A minibinder against a betaproteobacterial nucleotidyltransferase

The starting design is a 67-residue helical minibinder that lays its second helix across a patch of strands and loops on the target, with its first helix touching one edge. The target is a nucleotidyltransferase family protein from unclassified Betaproteobacteria, possibly a single domain of it. All structures and outcomes here are computed predictions, untested by experiment.

Target sequence: MSAELEVLQDALGRLERAGIAYMLTGSLALSYYAEPRMTRDIDLVVECAGRDPERLAALFEPEYYVSEADVARALADRSMFNVLHLEKLVKLDLIVRKEARFRVHEFERRVRVRVAGFDAWIATREDLILSKLIWAEQSGSELQLRDVRALLAGGADLGYLRRWATDLGVADMLEKCLDERHNA

Starting binder sequence: QEILTRREFPDAAREAIEEALEENGAGSSEEIDRAFQEFLLELIESDSDDYDVLESFLERLAERLRR

Here is the predicted structure of the unmutated complex.
């Protein structure tokens, strides 16, 4: 098991024991649905509103470095903070779940799957597509669109995707990715 | 020059950063934590040897603190 997966398993165990709901997203969740690409990033959406920043940071002591000040800021802003494994040199990005309708919906729809010999909650294929479209719209990233095409190739609920893509303002981008899939 | 274990290197790096800050009239807990976090993020992203990353970081930190 890679250092990243060992750290993921350990971090998820700490979250579960503390009763903190989470959802794996980003490149590692992509690897579950599509052909893996090399990544060292671990991205977790966490439902931690109302938690004490000091206790949340302490959850990862002493094996990880966590800035309590950054945790407090992330909770206040509903943004993110880093959790850095000191020995294995692995970074986790813990993203405070936002209250936007899609983000609540995405989190509620998360699924439990088997990854590398342990169970984890991850974003659905469809919601990972939508998240990458949002990011591509904001950043112009070609990499995100490549990931969307890879996710679409495995089959997806197009009705669901089209409804949410319209609400999220990314419908044209979705249709472009679908047209490229059909032309392959 | 001693070969540090993977557990000992982060502690040694933090101590080196603390010393560099103190030598330049800085060294509050907040300053040390910020510099250490900055170093760890560079280390994680680097393909270079751990000690080379630390040495480069300390050089840049010292330059930043002069004045």

Along the binder's second helix, Phe36, Leu40, Leu41, Leu43 and Ile44 cover a largely hydrophobic surface made of the target's Tyr65, Leu84, Leu86, Leu89 and Lys91. The binder's Asp33 and Gln37 hydrogen-bond to target Tyr65 and Asp70 respectively, while its Glu45 lies near the like charge of target Asp41. From the first helix, Arg7 forms a salt bridge with target Glu87, and Pro10 rests on target Leu86. Every substitution is in the binder, and each trial is compared with the baseline, the best design up to that point.

Trial 1 combines Arg7→His, Phe36→Met and Leu40→Phe. Against the baseline, this variant is predicted to lose heavily on affinity. It has no reliable docked position, so there are no new contacts to read. The salt-bridging arginine and two side chains covering target Tyr65 and Leu86 all change at once, and the blame cannot be divided.

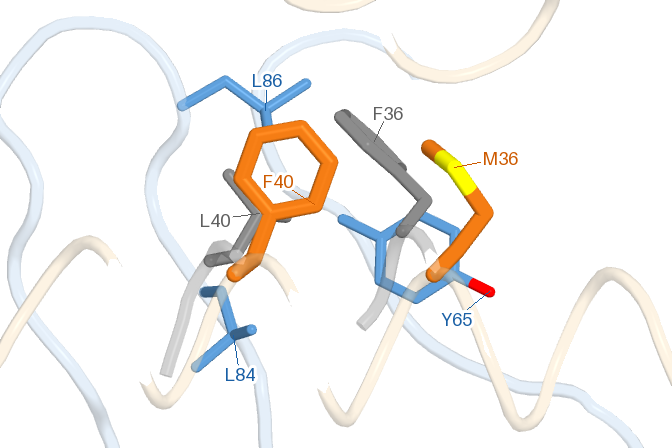
Leu40→Phe and Phe36→Met beside target Tyr65, Leu84 and Leu86, with old side chains gray, new ones orange and target residues blue. The close-ups each come from a single predicted structure, whose polar contacts are dashed; the text counts only contacts that most of the models share.

Trial 2 makes Ile44→Val, following which the binder is expected to bind less tightly. Isoleucine reaches target Leu84, Leu89 and Lys91. Valine, one carbon shorter, keeps the backbone hydrogen bond to target Arg40 but packs only against Leu89. The binder's Arg6 and Leu41 pick up contacts with target Leu89 and Lys91 respectively, apparently too little to make up for the lost reach.

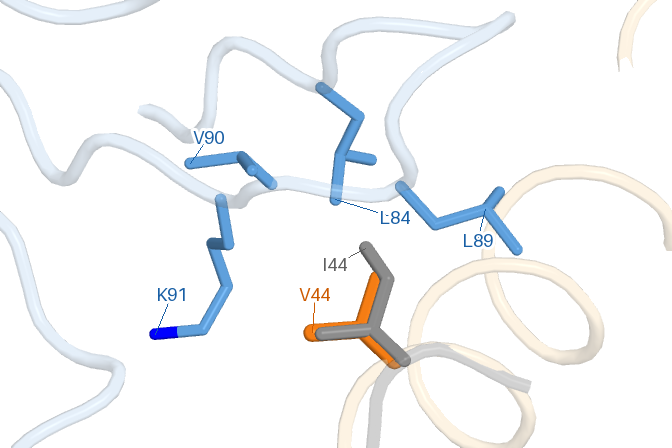
Ile44→Val with target Leu84, Leu89, Val90 and Lys91.

Trial 3 brings together Arg6→Ala, Phe36→Tyr and Leu43→Met, and the prediction classes the mutant as strongly affinity-reducing. Its placement on the target is uncertain. Arg6 only grazes target Glu87 in the baseline, so suspicion falls more on the hydroxyl added near target Tyr65 and Leu86, or on the more flexible methionine over target Leu89, though neither is tested alone.

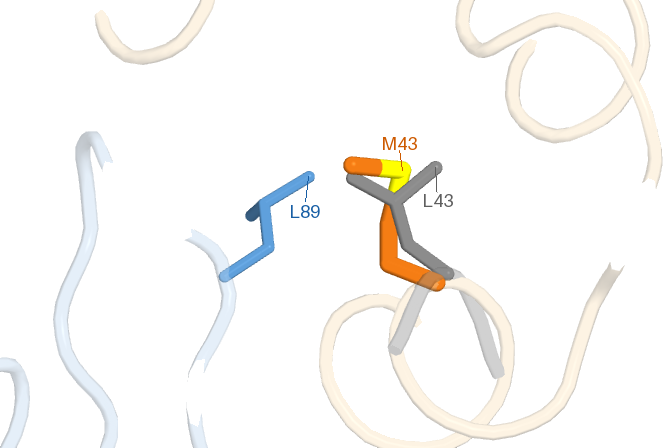
Leu43→Met near target Leu89, with the variant overlaid on the earlier design's pose.

Trial 4 is Leu41→Ala, which loses by a wide margin on predicted affinity. Leucine packs against target Leu84, whereas the alanine variant yields no trustworthy complex. A methyl group probably cannot cover that strand residue, so a contact that looks modest seems to matter a good deal.

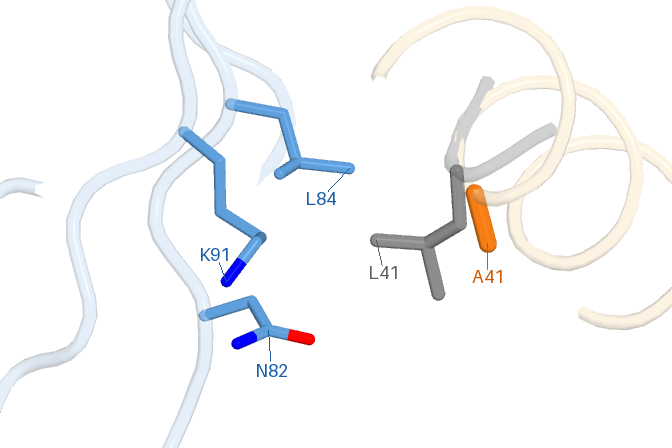
Leu41→Ala near target Asn82, Leu84 and Lys91, with the variant overlaid on the earlier design's pose.

Trial 5 makes Pro10→Gln, and the binder is now expected to bind much more tightly. Glutamine keeps proline's packing against target Leu86 and adds a hydrogen bond to that residue's backbone. The binder's Arg6 also settles against target Leu89, and its Leu41 against target Lys91. The new bond may help, but so may simply removing proline, which lacks a backbone NH and constrains the helix. This variant becomes the baseline.

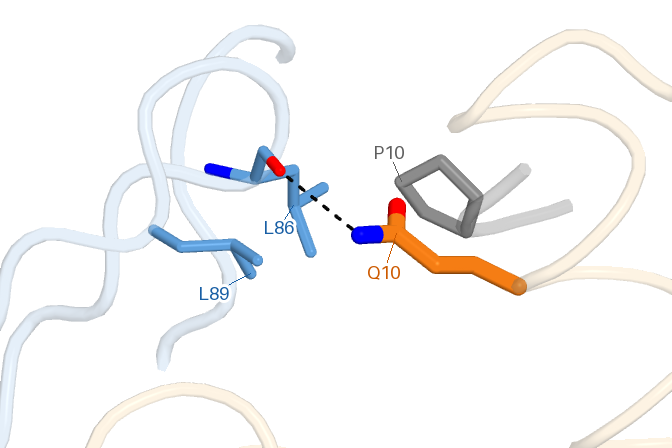
Pro10→Gln with target Leu86 and Leu89.

Trial 6 combines Gln10→Val, Gln37→His and Glu45→Asp. Against the baseline, the variant wins on predicted affinity. Valine gives up the hydrogen bond and only brushes target Leu86 and Leu89, so that bond is evidently dispensable here. In this baseline Gln37 bonds to both Asp70 and Asn82 of the target; histidine keeps the Asn82 bond and the packing on target Tyr65. Asp45 just reaches target Arg40, an opposite charge, where glutamate has no lasting contact.

Neighbouring binder residues adjust too. Arg7 gains hydrogen bonds involving the backbone at target Pro62 and Glu87, and Asp33 trades its backbone bond with target Tyr65 for a side-chain one, while Arg6 loses a bond to target Glu87 and Leu41 leaves target Lys91. No single substitution can take the credit, and all three are carried forward.

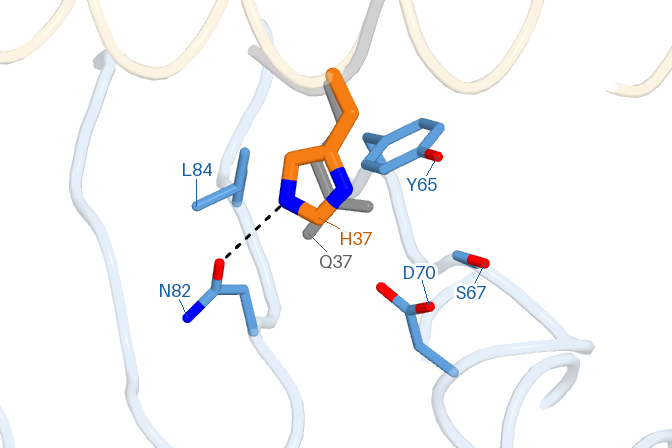
Gln37→His with target Tyr65, Ser67, Asp70, Asn82 and Leu84.

Trial 7 is Phe36→Lys, computed to be strongly affinity-reducing. The phenyl ring lies against target Tyr65 and Leu86, and with lysine there the binder finds no convincing position. The likely reason is that a flat, greasy surface has been exchanged for a flexible chain whose charge is costly to bury.

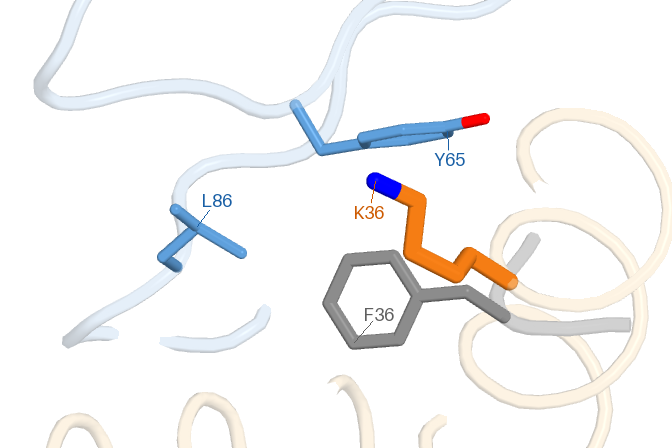
Phe36→Lys with target Tyr65 and Leu86.

Trial 8 pairs Asp33→Glu with Leu43→Ala, after which the binder is predicted to bind less tightly. Aspartate both bonds to and packs against target Tyr65, while glutamate retains only a backbone hydrogen bond. Alanine hardly reaches target Leu89, which leucine covers. Uncovering that hydrophobic loop residue is a plausible cost, although the two effects are not separated.

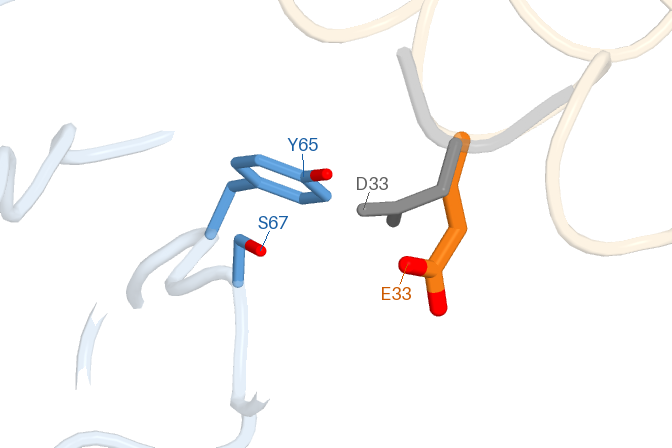
Asp33→Glu with target Tyr65 and Ser67.

Trial 9 makes Arg7→Lys, His37→Ile and Asp45→Glu, and the variant falls far behind the baseline in predicted affinity. Lysine keeps the charge but loses arginine's hold on target Pro62 and Leu86, and scarcely meets Glu87. Isoleucine still packs on target Tyr65 but cannot bond to Asn82, and Glu45 drifts off target Arg40. New hydrogen bonds from the binder's Arg14 and Asp33, to target Tyr65 and Ser67 respectively, do not rescue it. The pattern suggests that particular hydrogen-bonding groups matter here beyond charge or bulk.

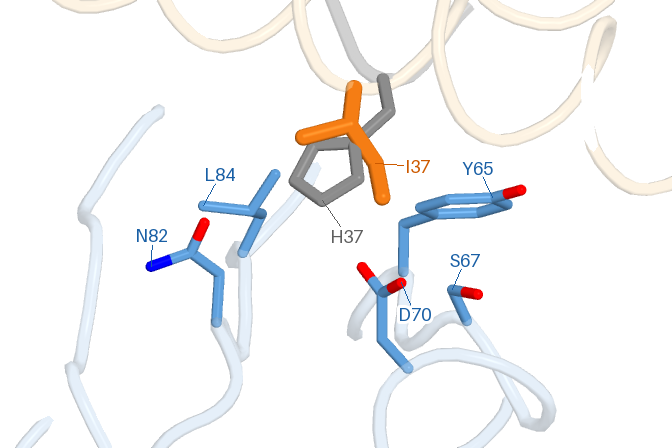
His37→Ile with target Tyr65, Ser67, Asp70, Asn82 and Leu84.

Trial 10 pairs Asp33→Ser with Asp45→Val, a mutant the prediction marks as strongly affinity-reducing. Serine keeps only a backbone hydrogen bond to target Tyr65, and valine loses the faint contact with target Arg40. These small changes do not explain so large a drop, though removing two negative charges could contribute.

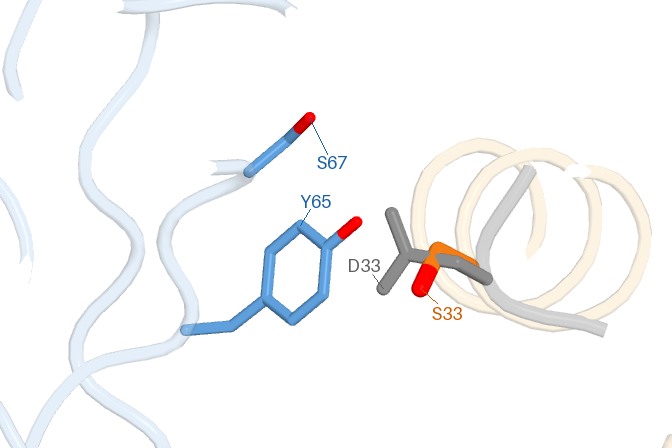
Asp33→Ser with target Tyr65 and Ser67.

Trial 11 is Leu40→Trp, following which the binder is expected to bind far less tightly. Leucine sits in the middle of the interface, touching target Tyr65, Leu84 and Leu86 together, and the tryptophan variant cannot be docked with any certainty. The indole is probably too large for that space, which would also fit the result with phenylalanine in trial 1.

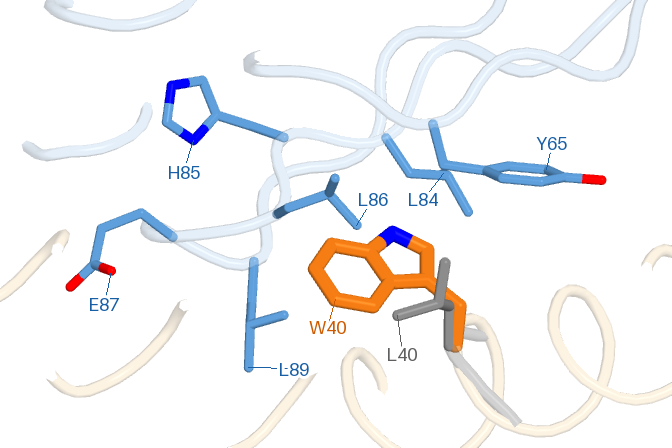
Leu40→Trp near target Tyr65, Leu84, His85, Leu86, Glu87 and Leu89, with the variant overlaid on the earlier design's pose.

Trial 12 combines Arg7→Tyr, Asp33→Met and Leu40→Lys. Against the baseline, it loses heavily on modelled affinity. No dependable complex emerges. A charge at the hydrophobic centre is an obvious suspect, but the variant also removes the arginine that holds target Pro62 and Glu87 and the aspartate that meets target Tyr65.

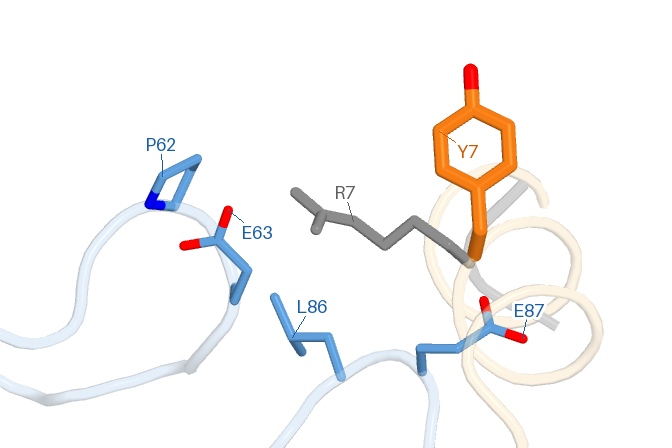
Arg7→Tyr near target Pro62, Glu63, Leu86 and Glu87, with the variant overlaid on the earlier design's pose.

Trial 13 makes Arg6→Ile, Asp33→Phe and Ile44→Val, and is classed by the prediction as strongly affinity-reducing. The binding position is again unresolved. Valine at 44 was already unfavorable alone. The larger drop here may reflect the isoleucine replacing an arginine that lies on target Glu87 and Leu89, or the bulky ring introduced beside target Tyr65.

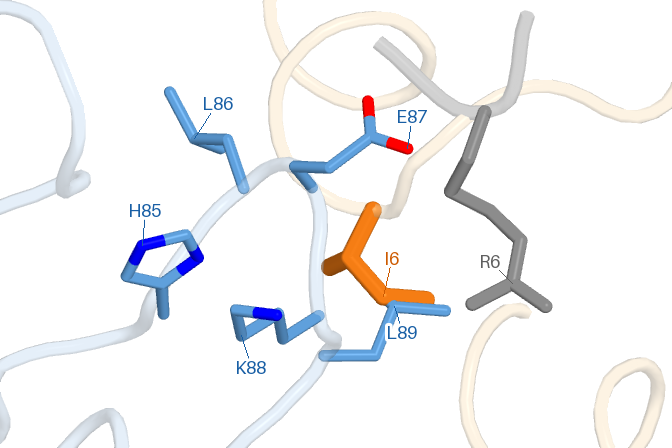
Arg6→Ile near target His85, Leu86, Glu87, Lys88 and Leu89, with the variant overlaid on the earlier design's pose.

Trial 14 pairs Arg6→His with His37→Met, and the binder is expected to bind much less tightly. His6 preserves the packing on target Glu87 and Leu89 and even bonds to the Glu87 backbone. Met37 keeps target Tyr65 and gains Leu84, but gives up the hydrogen bond to Asn82. Since that bond also disappears in trial 9, position 37 seems to need a polar group more than extra hydrophobic contact, though neither trial isolates it.

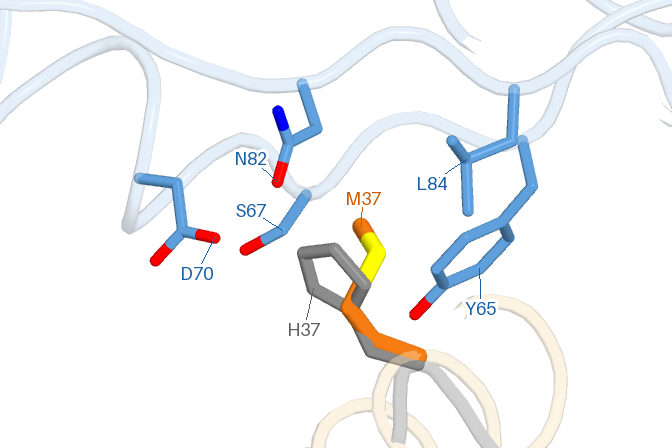
His37→Met with target Tyr65, Ser67, Asp70, Asn82 and Leu84.

Trial 15 pairs Arg6→Thr with Ser48→Glu, and this variant beats the baseline on predicted affinity. Threonine packs against target Glu87 and Leu89 as arginine does, and loop position 48 makes no persistent contact either way. The binder's Asp33 actually falls back to just a backbone bond with target Tyr65, so the contacts do not explain the gain. Both substitutions make the binder more negative, which might suit the target's Arg40 and Lys91, but that is conjecture. Both join the baseline.

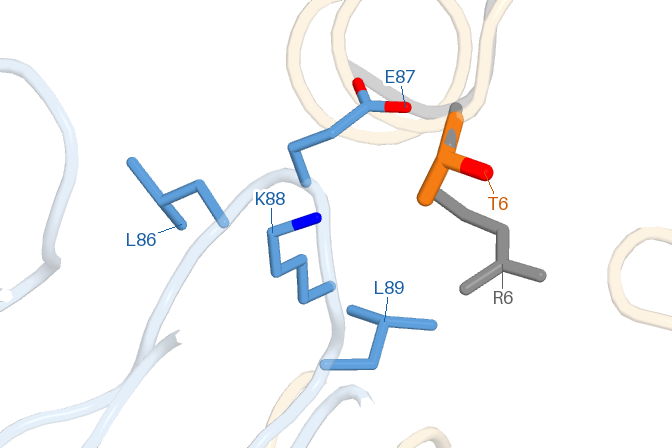
Arg6→Thr with target Leu86, Glu87, Lys88 and Leu89.

Trial 16 combines Arg7→Ile, Leu41→Trp and Asp47→Tyr, and is computed to be strongly affinity-reducing. The variant has no well-defined place on the target. Isoleucine cannot make arginine's side-chain hydrogen bond, tryptophan may crowd target Leu84, and tyrosine removes an acid that skims target Arg40. Any of these could contribute.

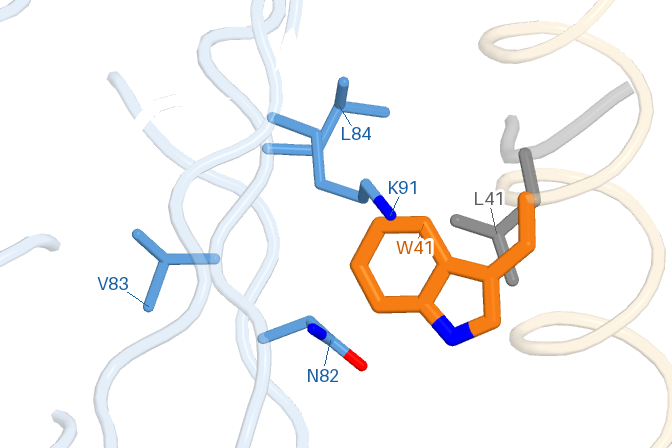
Leu41→Trp near target Asn82, Val83, Leu84 and Lys91, with the variant overlaid on the earlier design's pose.

Trial 17 pairs Glu18→Lys with Glu30→Ala, following which the binder is expected to bind about as tightly as the baseline. Neither position is in regular contact with the target before or after. That probably explains why even a charge reversal is tolerated, and it argues against net charge alone governing the outcomes. The baseline is unchanged.

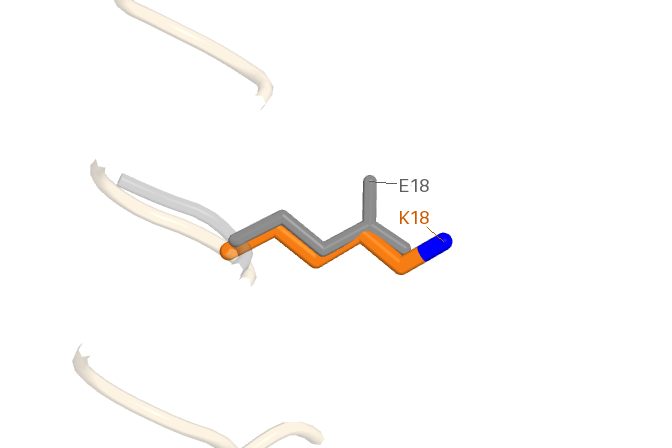
Glu18→Lys, with no target residue near enough to be drawn.

The best design overall is the one from trial 15. It differs from the start by Arg6→Thr, Pro10→Val, Gln37→His, Glu45→Asp and Ser48→Glu, has a confidently modelled interface, and is predicted to bind far more tightly than the starting design.

Final binder sequence: QEILTTREFVDAAREAIEEALEENGAGSSEEIDRAFHEFLLELIDSDEDDYDVLESFLERLAERLRR

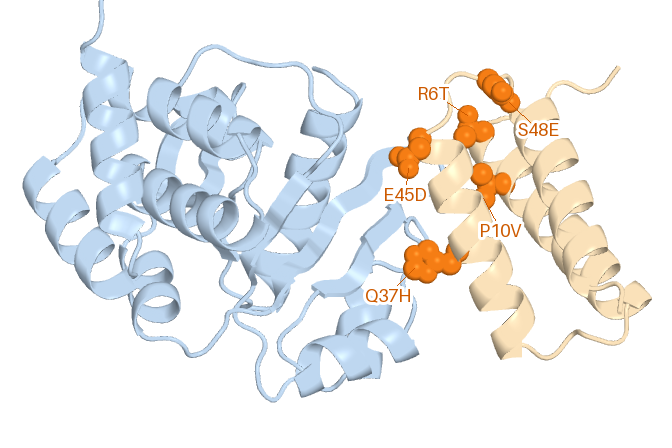
The whole final complex, with the target pale blue, the binder pale orange and side chains that differ from the start as orange spheres.

What the predictions favor against this target is a closely fitted hydrophobic stripe on the binder's second helix. Phe36 covers target Tyr65 and Leu86, Leu40 sits among target Tyr65, Leu84 and Leu86, Leu41 covers target Leu84, Leu43 covers target Leu89, and Ile44 spans target Leu84, Leu89 and Lys91. Single substitutions argue against a positive charge at 36, a much larger side chain at 40 and shorter ones at 41 or 44.

Around that stripe, the predictions favor arginine at binder position 7 to hold the target loops at Pro62 and Glu87, a hydrogen-bonding residue such as histidine at 37 facing target Asn82, and aspartate at 33 beside target Tyr65, although these preferences rest on combined substitutions. Position 10 does better without proline, with glutamine and valine both appearing in improved designs. Threonine at 6 and acidic residues at 45 and 48 belong to the best design without being individually established, while positions 18 and 30 appear to leave room for change.